The binder covers a largely helical surface in the C-terminal part of a bacterial RrF2 family transcriptional regulator, along with that protein's N-terminal tip. It is an 85-residue minibinder that presents two helices to the target.

Target sequence: MRLSTRGRYGMRVLLELALNYGKGPISVKEISKKQGLSKGYVEHIIVALQKAGIVKTIRGKEGGCSLAREPAKISVAEALNVLEGPLSPVECIEDIRLCRRVKVCAVRDVWVGLKTTIENFLRSITLADLVKIHREKIGSEQILMYYI

Starting binder: GGEDEEKEKQLKRQIKPIKKILKQLKKIKEDDDDVKKRKKFGKDNIEFIEENDDLEEIIDLAEDVKELMEFFLEYVKKRKKKKNQ

All structures and binding effects here are computed, and however believable, none has been measured. Every edit is in the binder. Each mutant is built on and compared with the reference, the best design so far, which at first is the starting binder.

## Mutant 1

Problem: How do Leu25Lys in helix 1 and Glu67Met and Phe72Lys in helix 2 fare together?

Solution: The mutant underperforms badly in silico, and cannot be placed reliably on the target. In the reference, Leu25 rests on target Val110 and Trp111, Glu67 hydrogen-bonds to target Tyr147, and Phe72 lies against target Phe121, Ile125, Ile133 and Leu144. Putting charges into nonpolar sites is probably costly, though no single edit can be blamed.

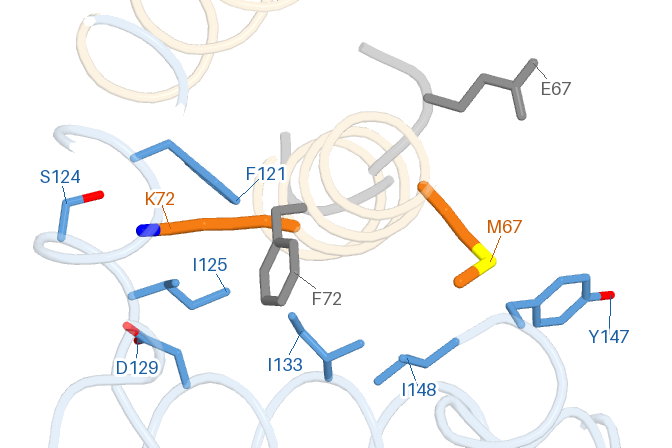
Phe72Lys and Glu67Met near target Phe121, Ile125 and Tyr147, with old side chains gray, new ones orange and target residues blue. Throughout, dashed lines are the polar contacts of just the one model drawn; only those that persist from model to model count as bonds in the text.

## Mutant 2

Problem: What follows from Glu51Leu and Leu68Ala, both in helix 2?

Solution: This pair outperforms the reference in silico and is carried forward. Glu51 has no stable partner, whereas leucine grazes target Trp111. Ala68 still meets target Phe121 and Tyr147 as leucine did, although binder Phe71 loses target Ile133. A less crowded fit at 68 or a nonpolar group near the tryptophan could explain the gain.

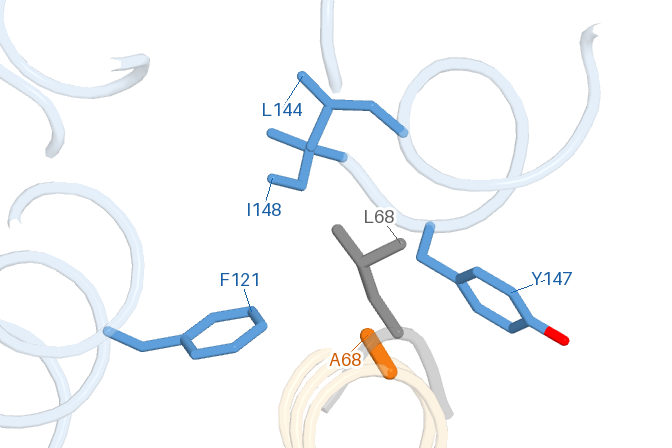
Leu68Ala beside target Phe121, Leu144 and Tyr147.

## Mutant 3

Problem: Helix 2 receives Asp64Val and Phe72Val. What is the result?

Solution: In silico, the mutant underperforms and is set aside. Val64 gives up the aspartate's contact with target Tyr147. Val72 only brushes target Phe121 and Ile125, whereas the ring sat firmly on both and reached Ile133. Either loss could matter.

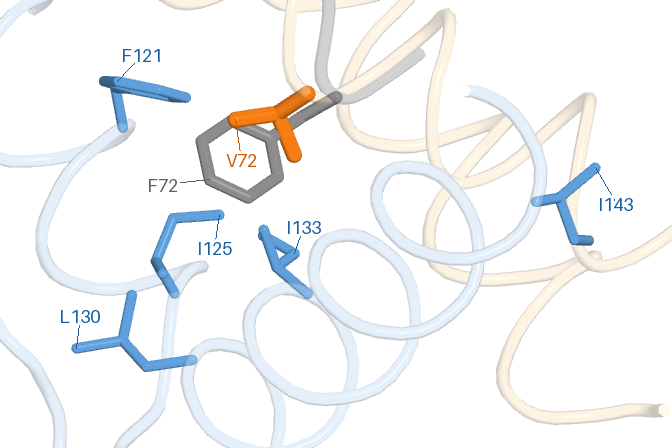
Phe72Val among target Phe121, Ile125 and Ile133.

## Mutant 4

Problem: What does Tyr75Pro, late in helix 2, do?

Solution: It underperforms by a wide margin in silico. Tyrosine lies against target Ile133 and Glu136 and hydrogen-bonds to the latter; proline holds on to neither. Proline also lacks the backbone NH a helix needs, so distortion may add to the damage. A new salt bridge from binder Asp4 to target Lys132 does not compensate.

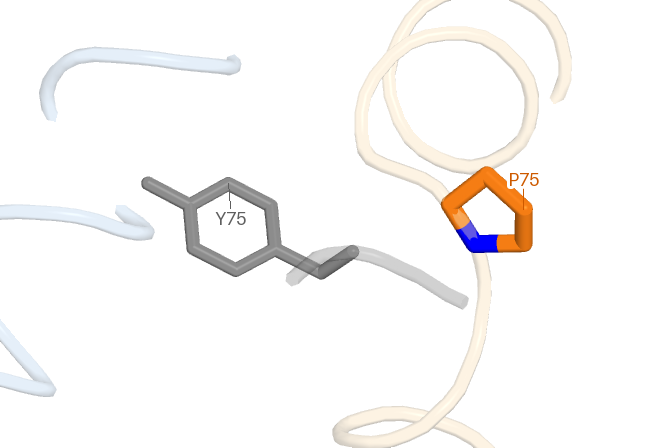
Tyr75Pro, with the earlier binder superimposed on the new pose.

## Mutant 5

Problem: How does Leu11Glu in helix 1 compare?

Solution: Glutamate outperforms leucine in silico, and this mutant becomes the reference. Contact with target Phe121 is traded for a hydrogen bond to target Ser124. Binder Gln14 shifts its backbone partner from target Asn120 to Phe121, and binder Phe71 regains target Ile133, while binder Tyr75 lets go of target Glu136. Position 11 seems to sit at a rim, where a polar group can find a partner and stay partly in water.

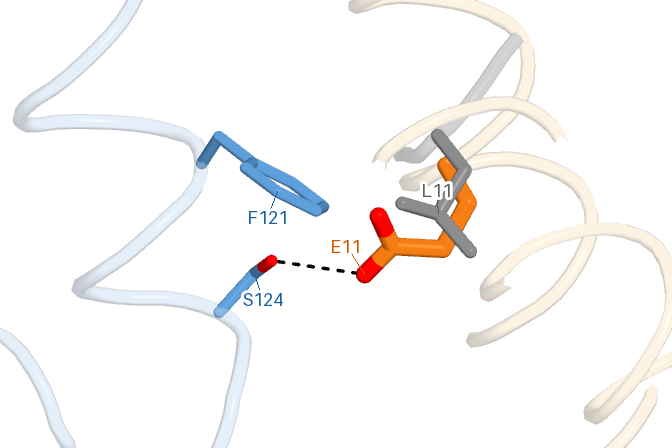
Leu11Glu next to target Phe121 and Ser124.

## Mutant 6

Problem: What happens when helix 2 takes Ala68Ile, Met69Ile and Arg79Tyr?

Solution: The trio underperforms severely in silico, leaving no trustworthy pose. In the reference, Ala68 and Met69 both touch target Phe121, and Arg79 lies near the like charge of target Lys132. Removing that repulsion might seem helpful, but isoleucine branches close to the backbone and may fit poorly around the target's ring. The edits' effects cannot be separated.

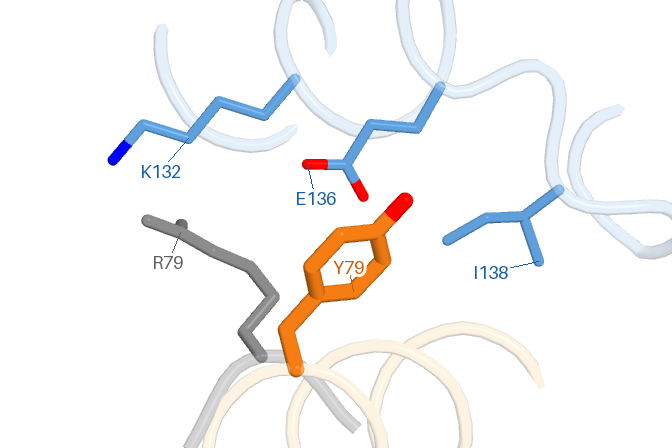
Arg79Tyr near target Lys132, Glu136 and Ile138, with the mutant overlaid on the earlier design's pose.

## Mutant 7

Problem: Lys7Ser in helix 1 accompanies Glu50Asp in helix 2. How do they do?

Solution: Together they greatly underperform in silico. Lys7 hydrogen-bonds to the backbone of target Ser124 and Glu50 skims target Arg101, but neither shorter replacement keeps a partner. Binder Glu11 and Gln14 also lose hydrogen bonds, to target Ser124 and Phe121 respectively. Lysine may secure this polar network, although it is not tested alone.

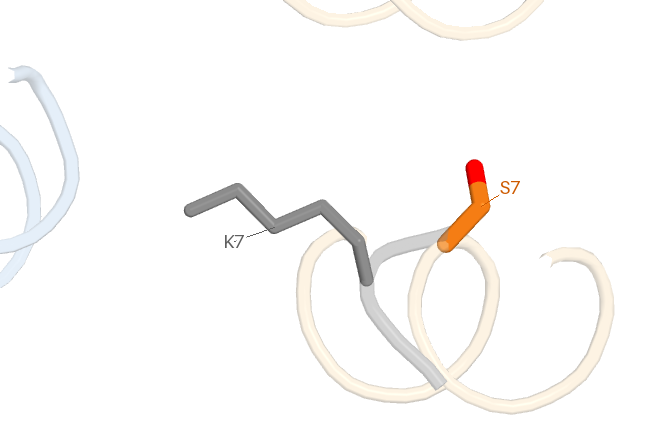
Lys7Ser, with the previous binder laid over the new pose.

## Mutant 8

Problem: What comes of Gln14His and Pro17Ala in helix 1, plus Val65Ala in helix 2?

Solution: The combination outperforms in silico and takes over as the reference. His14 rests against target Asn120 and Phe121, giving up glutamine's hydrogen bonds to target Phe121 and Ser124. Ala17 brushes target Thr117 as proline did, and Ala65 preserves valine's contact with target Ile118. Binder Asp64 gains a salt bridge to target Arg2. Alanine favors helices more than proline or valine does, which may help, but the credit belongs to the group.

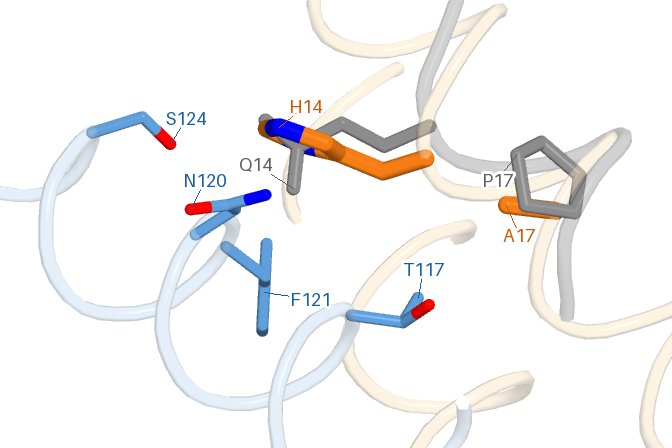
Gln14His and Pro17Ala facing target Thr117, Asn120, Phe121 and Ser124.

## Mutant 9

Problem: How does Phe72Val fare by itself?

Solution: Alone, it underperforms in silico. Phenylalanine spans target Phe121, Ile125, Asp129 and Ile133; valine keeps Phe121 and picks up Leu144 but misses the rest. Binder Tyr75 also loses its hydrogen bond to target Asp129. Since both side chains are nonpolar, size and shape appear to matter here.

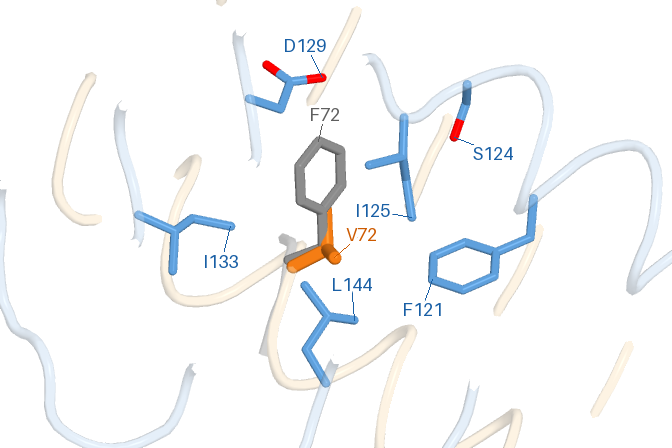
Phe72Val amid target Phe121, Ile125, Ile133 and Leu144.

## Mutant 10

Problem: What is the effect of Lys78Arg, late in helix 2?

Solution: The mutant ties with the reference in silico and is not kept. Lysine grazes target Ile138, while arginine forms a salt bridge with target Glu136. Meanwhile, the bridge between binder Asp64 and target Arg2 disappears, so gain and loss may cancel.

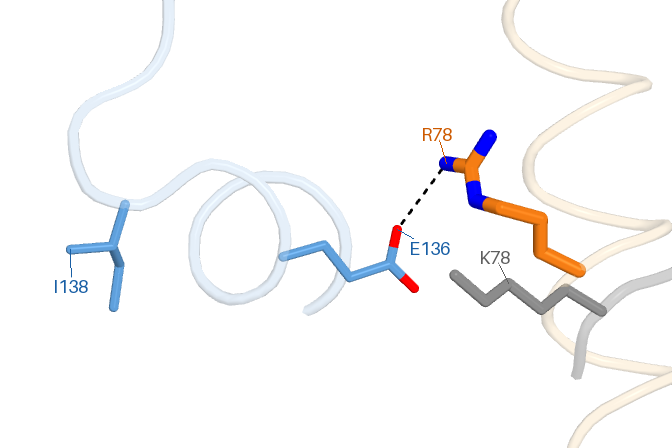
Lys78Arg beside target Glu136 and Ile138.

## Mutant 11

Problem: What if Lys78Arg comes with Lys39Ser in helix 1 and Asp44Glu in the loop?

Solution: Performance in silico is about level, so the reference stands. Positions 39 and 44 have no lasting target contact before or after. Arg78 again pairs with target Glu136, this time without the loss at target Arg2, which suggests that this bridge is simply worth little.

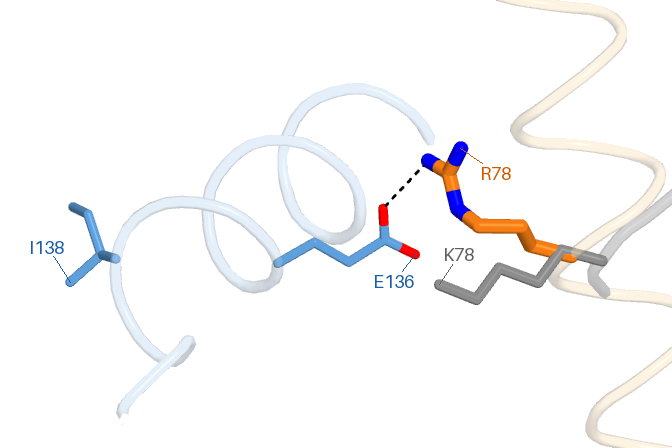
Lys78Arg with target Glu136 and Ile138.

## Mutant 12

Problem: How does Ile58Met in helix 2 perform?

Solution: It matches the reference in silico without replacing it. The flexible methionine retains isoleucine's contact with target Trp111 and extends to target Ile93, while binder Ile28 loses target Val110. Either nonpolar side chain seems adequate.

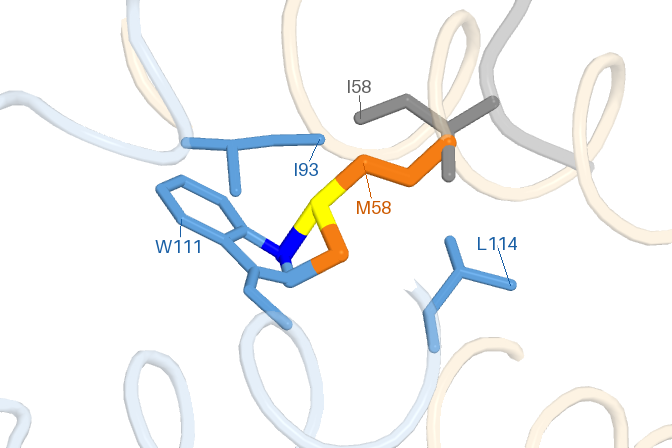
Ile58Met near target Ile93, Trp111 and Leu114.

## Mutant 13

Problem: Helix 1 takes His14Leu, Ile21Leu and Lys29Asp. What results?

Solution: The mutant underperforms heavily in silico, and its placement is uncertain. In the reference, His14 meets target Asn120 and Phe121, Ile21 fits against target Gly113, Leu114 and Thr117, and Lys29 has no regular partner. Leucine may suit neither contact site, and aspartate may weaken the helix, but the cause is unresolved.

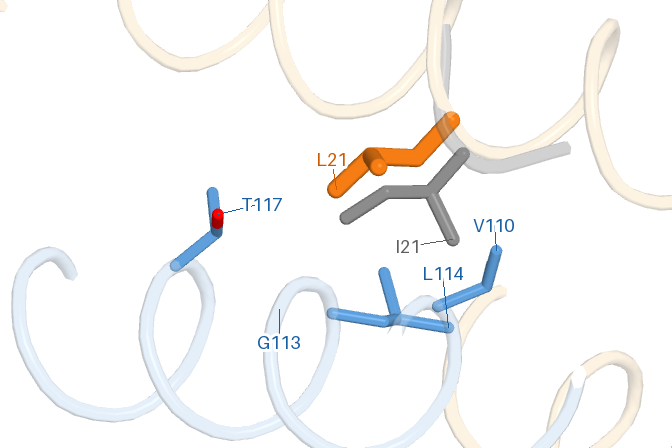
Ile21Leu opposite target Val110, Gly113, Leu114 and Thr117.

## Mutant 14

Problem: What does pairing Glu47Asn with Ile58Met in helix 2 do?

Solution: In silico there is little difference, and neither edit is retained. Asn47 gives up glutamate's contact with target Val104 and just reaches target Arg101. Met58 touches target Val107 as well as Trp111. Binder Asp44 gains a salt bridge to target Arg101, while binder Ile28 again loses target Val110. This end of the interface appears to accept several arrangements.

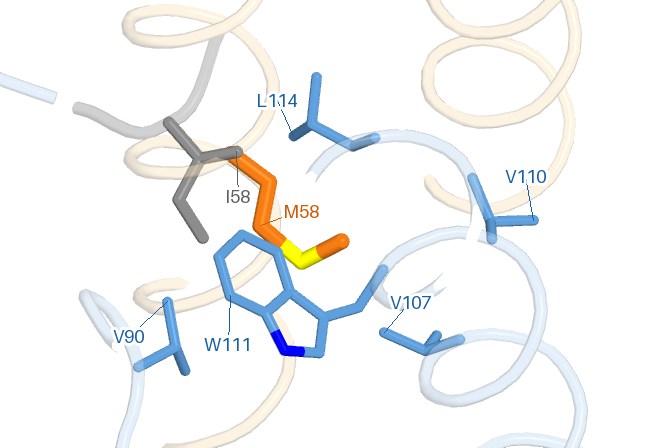
Ile58Met near target Val90, Val107 and Trp111.

## Mutant 15

Problem: How do Val35Ala in helix 1 and Leu55Tyr in helix 2 compare?

Solution: They perform on a par with the reference in silico and are left behind. Neither residue at 35 engages the target. Tyr55 reaches target Trp111, which leucine does not, yet the added aromatic contact brings no evident benefit.

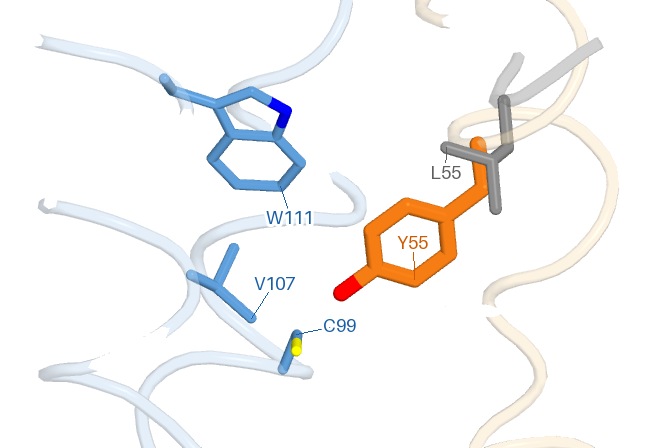
Leu55Tyr beside target Cys99, Val107 and Trp111.

## Mutant 16

Problem: What follows from Asp54Leu in helix 2?

Solution: The result in silico is essentially unchanged, as is the reference. Aspartate has no steady partner, whereas leucine settles against target Val90, Cys92 and Ile93. Binder Ile28 shifts from target Val110 to Ala106. The new packing looks chemically suitable, and the contacts do not explain why it fails to help.

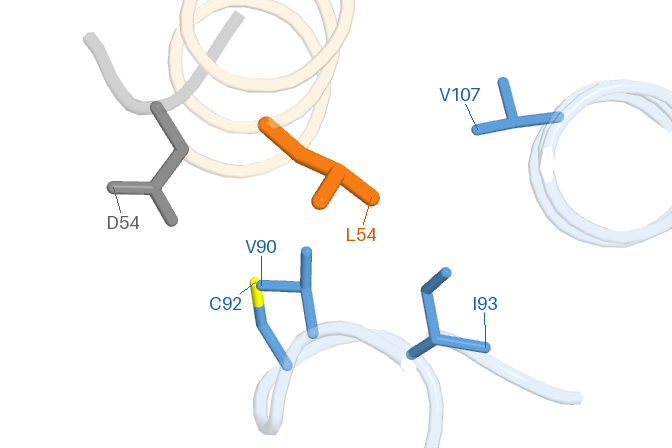
Asp54Leu facing target Val90, Cys92 and Ile93.

## Mutant 17

Problem: Helix 2 receives Ile49Leu and Arg79Phe. How does it fare?

Solution: This mutant draws level in silico and is not adopted. Position 49 stays out of contact. Phe79 exchanges arginine's salt bridge to target Asp129 for packing against target Lys132 and Ile133. Binder Lys7 now pairs with that aspartate, but binder Tyr75 loses its hydrogen bond to it, and binder Phe71 leaves target Ile133 and Ile138. The changes seem to balance.

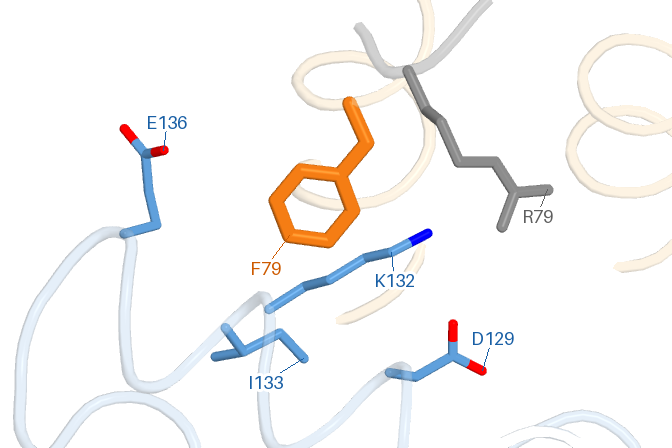
Arg79Phe near target Asp129, Lys132 and Ile133.

## Mutant 18

Problem: What happens with His14Val in helix 1 and Phe48Asn and Arg79Glu in helix 2?

Solution: The set underperforms drastically in silico, with no dependable model of the complex. In the reference, His14 touches target Asn120 and Phe121, Phe48 covers target Val107, and Arg79 pairs with target Asp129. Valine is shorter, asparagine is polar, and glutamate could repel the aspartate, so any of them may contribute.

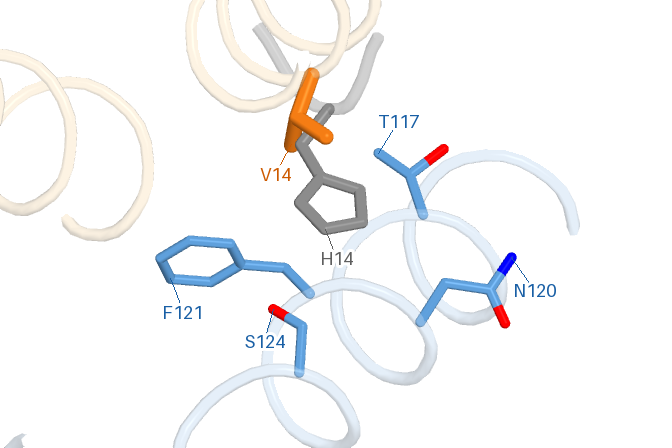
His14Val beside target Thr117, Asn120, Phe121 and Ser124.

## What the target favors

The best design overall is mutant 8, which far outperforms the starting binder in silico and has a confidently predicted interface. It carries Leu11Glu, Gln14His, Pro17Ala, Glu51Leu, Val65Ala and Leu68Ala.

Final binder: GGEDEEKEKQEKRHIKAIKKILKQLKKIKEDDDDVKKRKKFGKDNIEFIELNDDLEEIIDLAEDAKEAMEFFLEYVKKRKKKKNQ

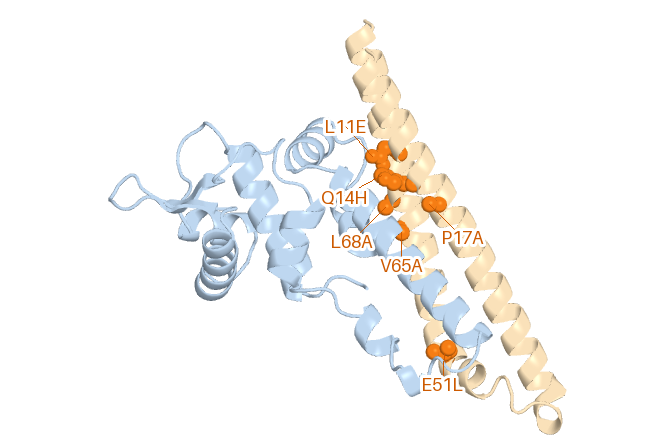
The final complex, with the target pale blue, the binder pale orange and side chains that differ from the start as orange spheres.

The predictions favor nonpolar side chains along the target helix from Val107 to Phe121, supplied by binder Ile18, Ile21, Leu25, Ile28, Phe48, Ile58, Leu61 and Met69, with alanine sufficient at 65 and 68. Binder Phe71, Phe72 and Tyr75 extend this cover toward target Ile125, Ile133 and Ile138, and the single edits best support keeping the rings at 72 and 75.

At the rim, the predictions favor polar partners: binder Lys7 and Glu11 for target Ser124, with binder His14 against target Asn120 and Phe121. Extra packing from binder positions 54, 55 or 58, or a salt bridge from 78, brings no clear computed gain.

The edits to avoid are valine at 72 and proline at 75. Charges in the nonpolar center, a short side chain at 7, aliphatic residues at 14 and isoleucine at 68 and 69 also look unfavorable in the predictions, though each is seen only alongside other edits.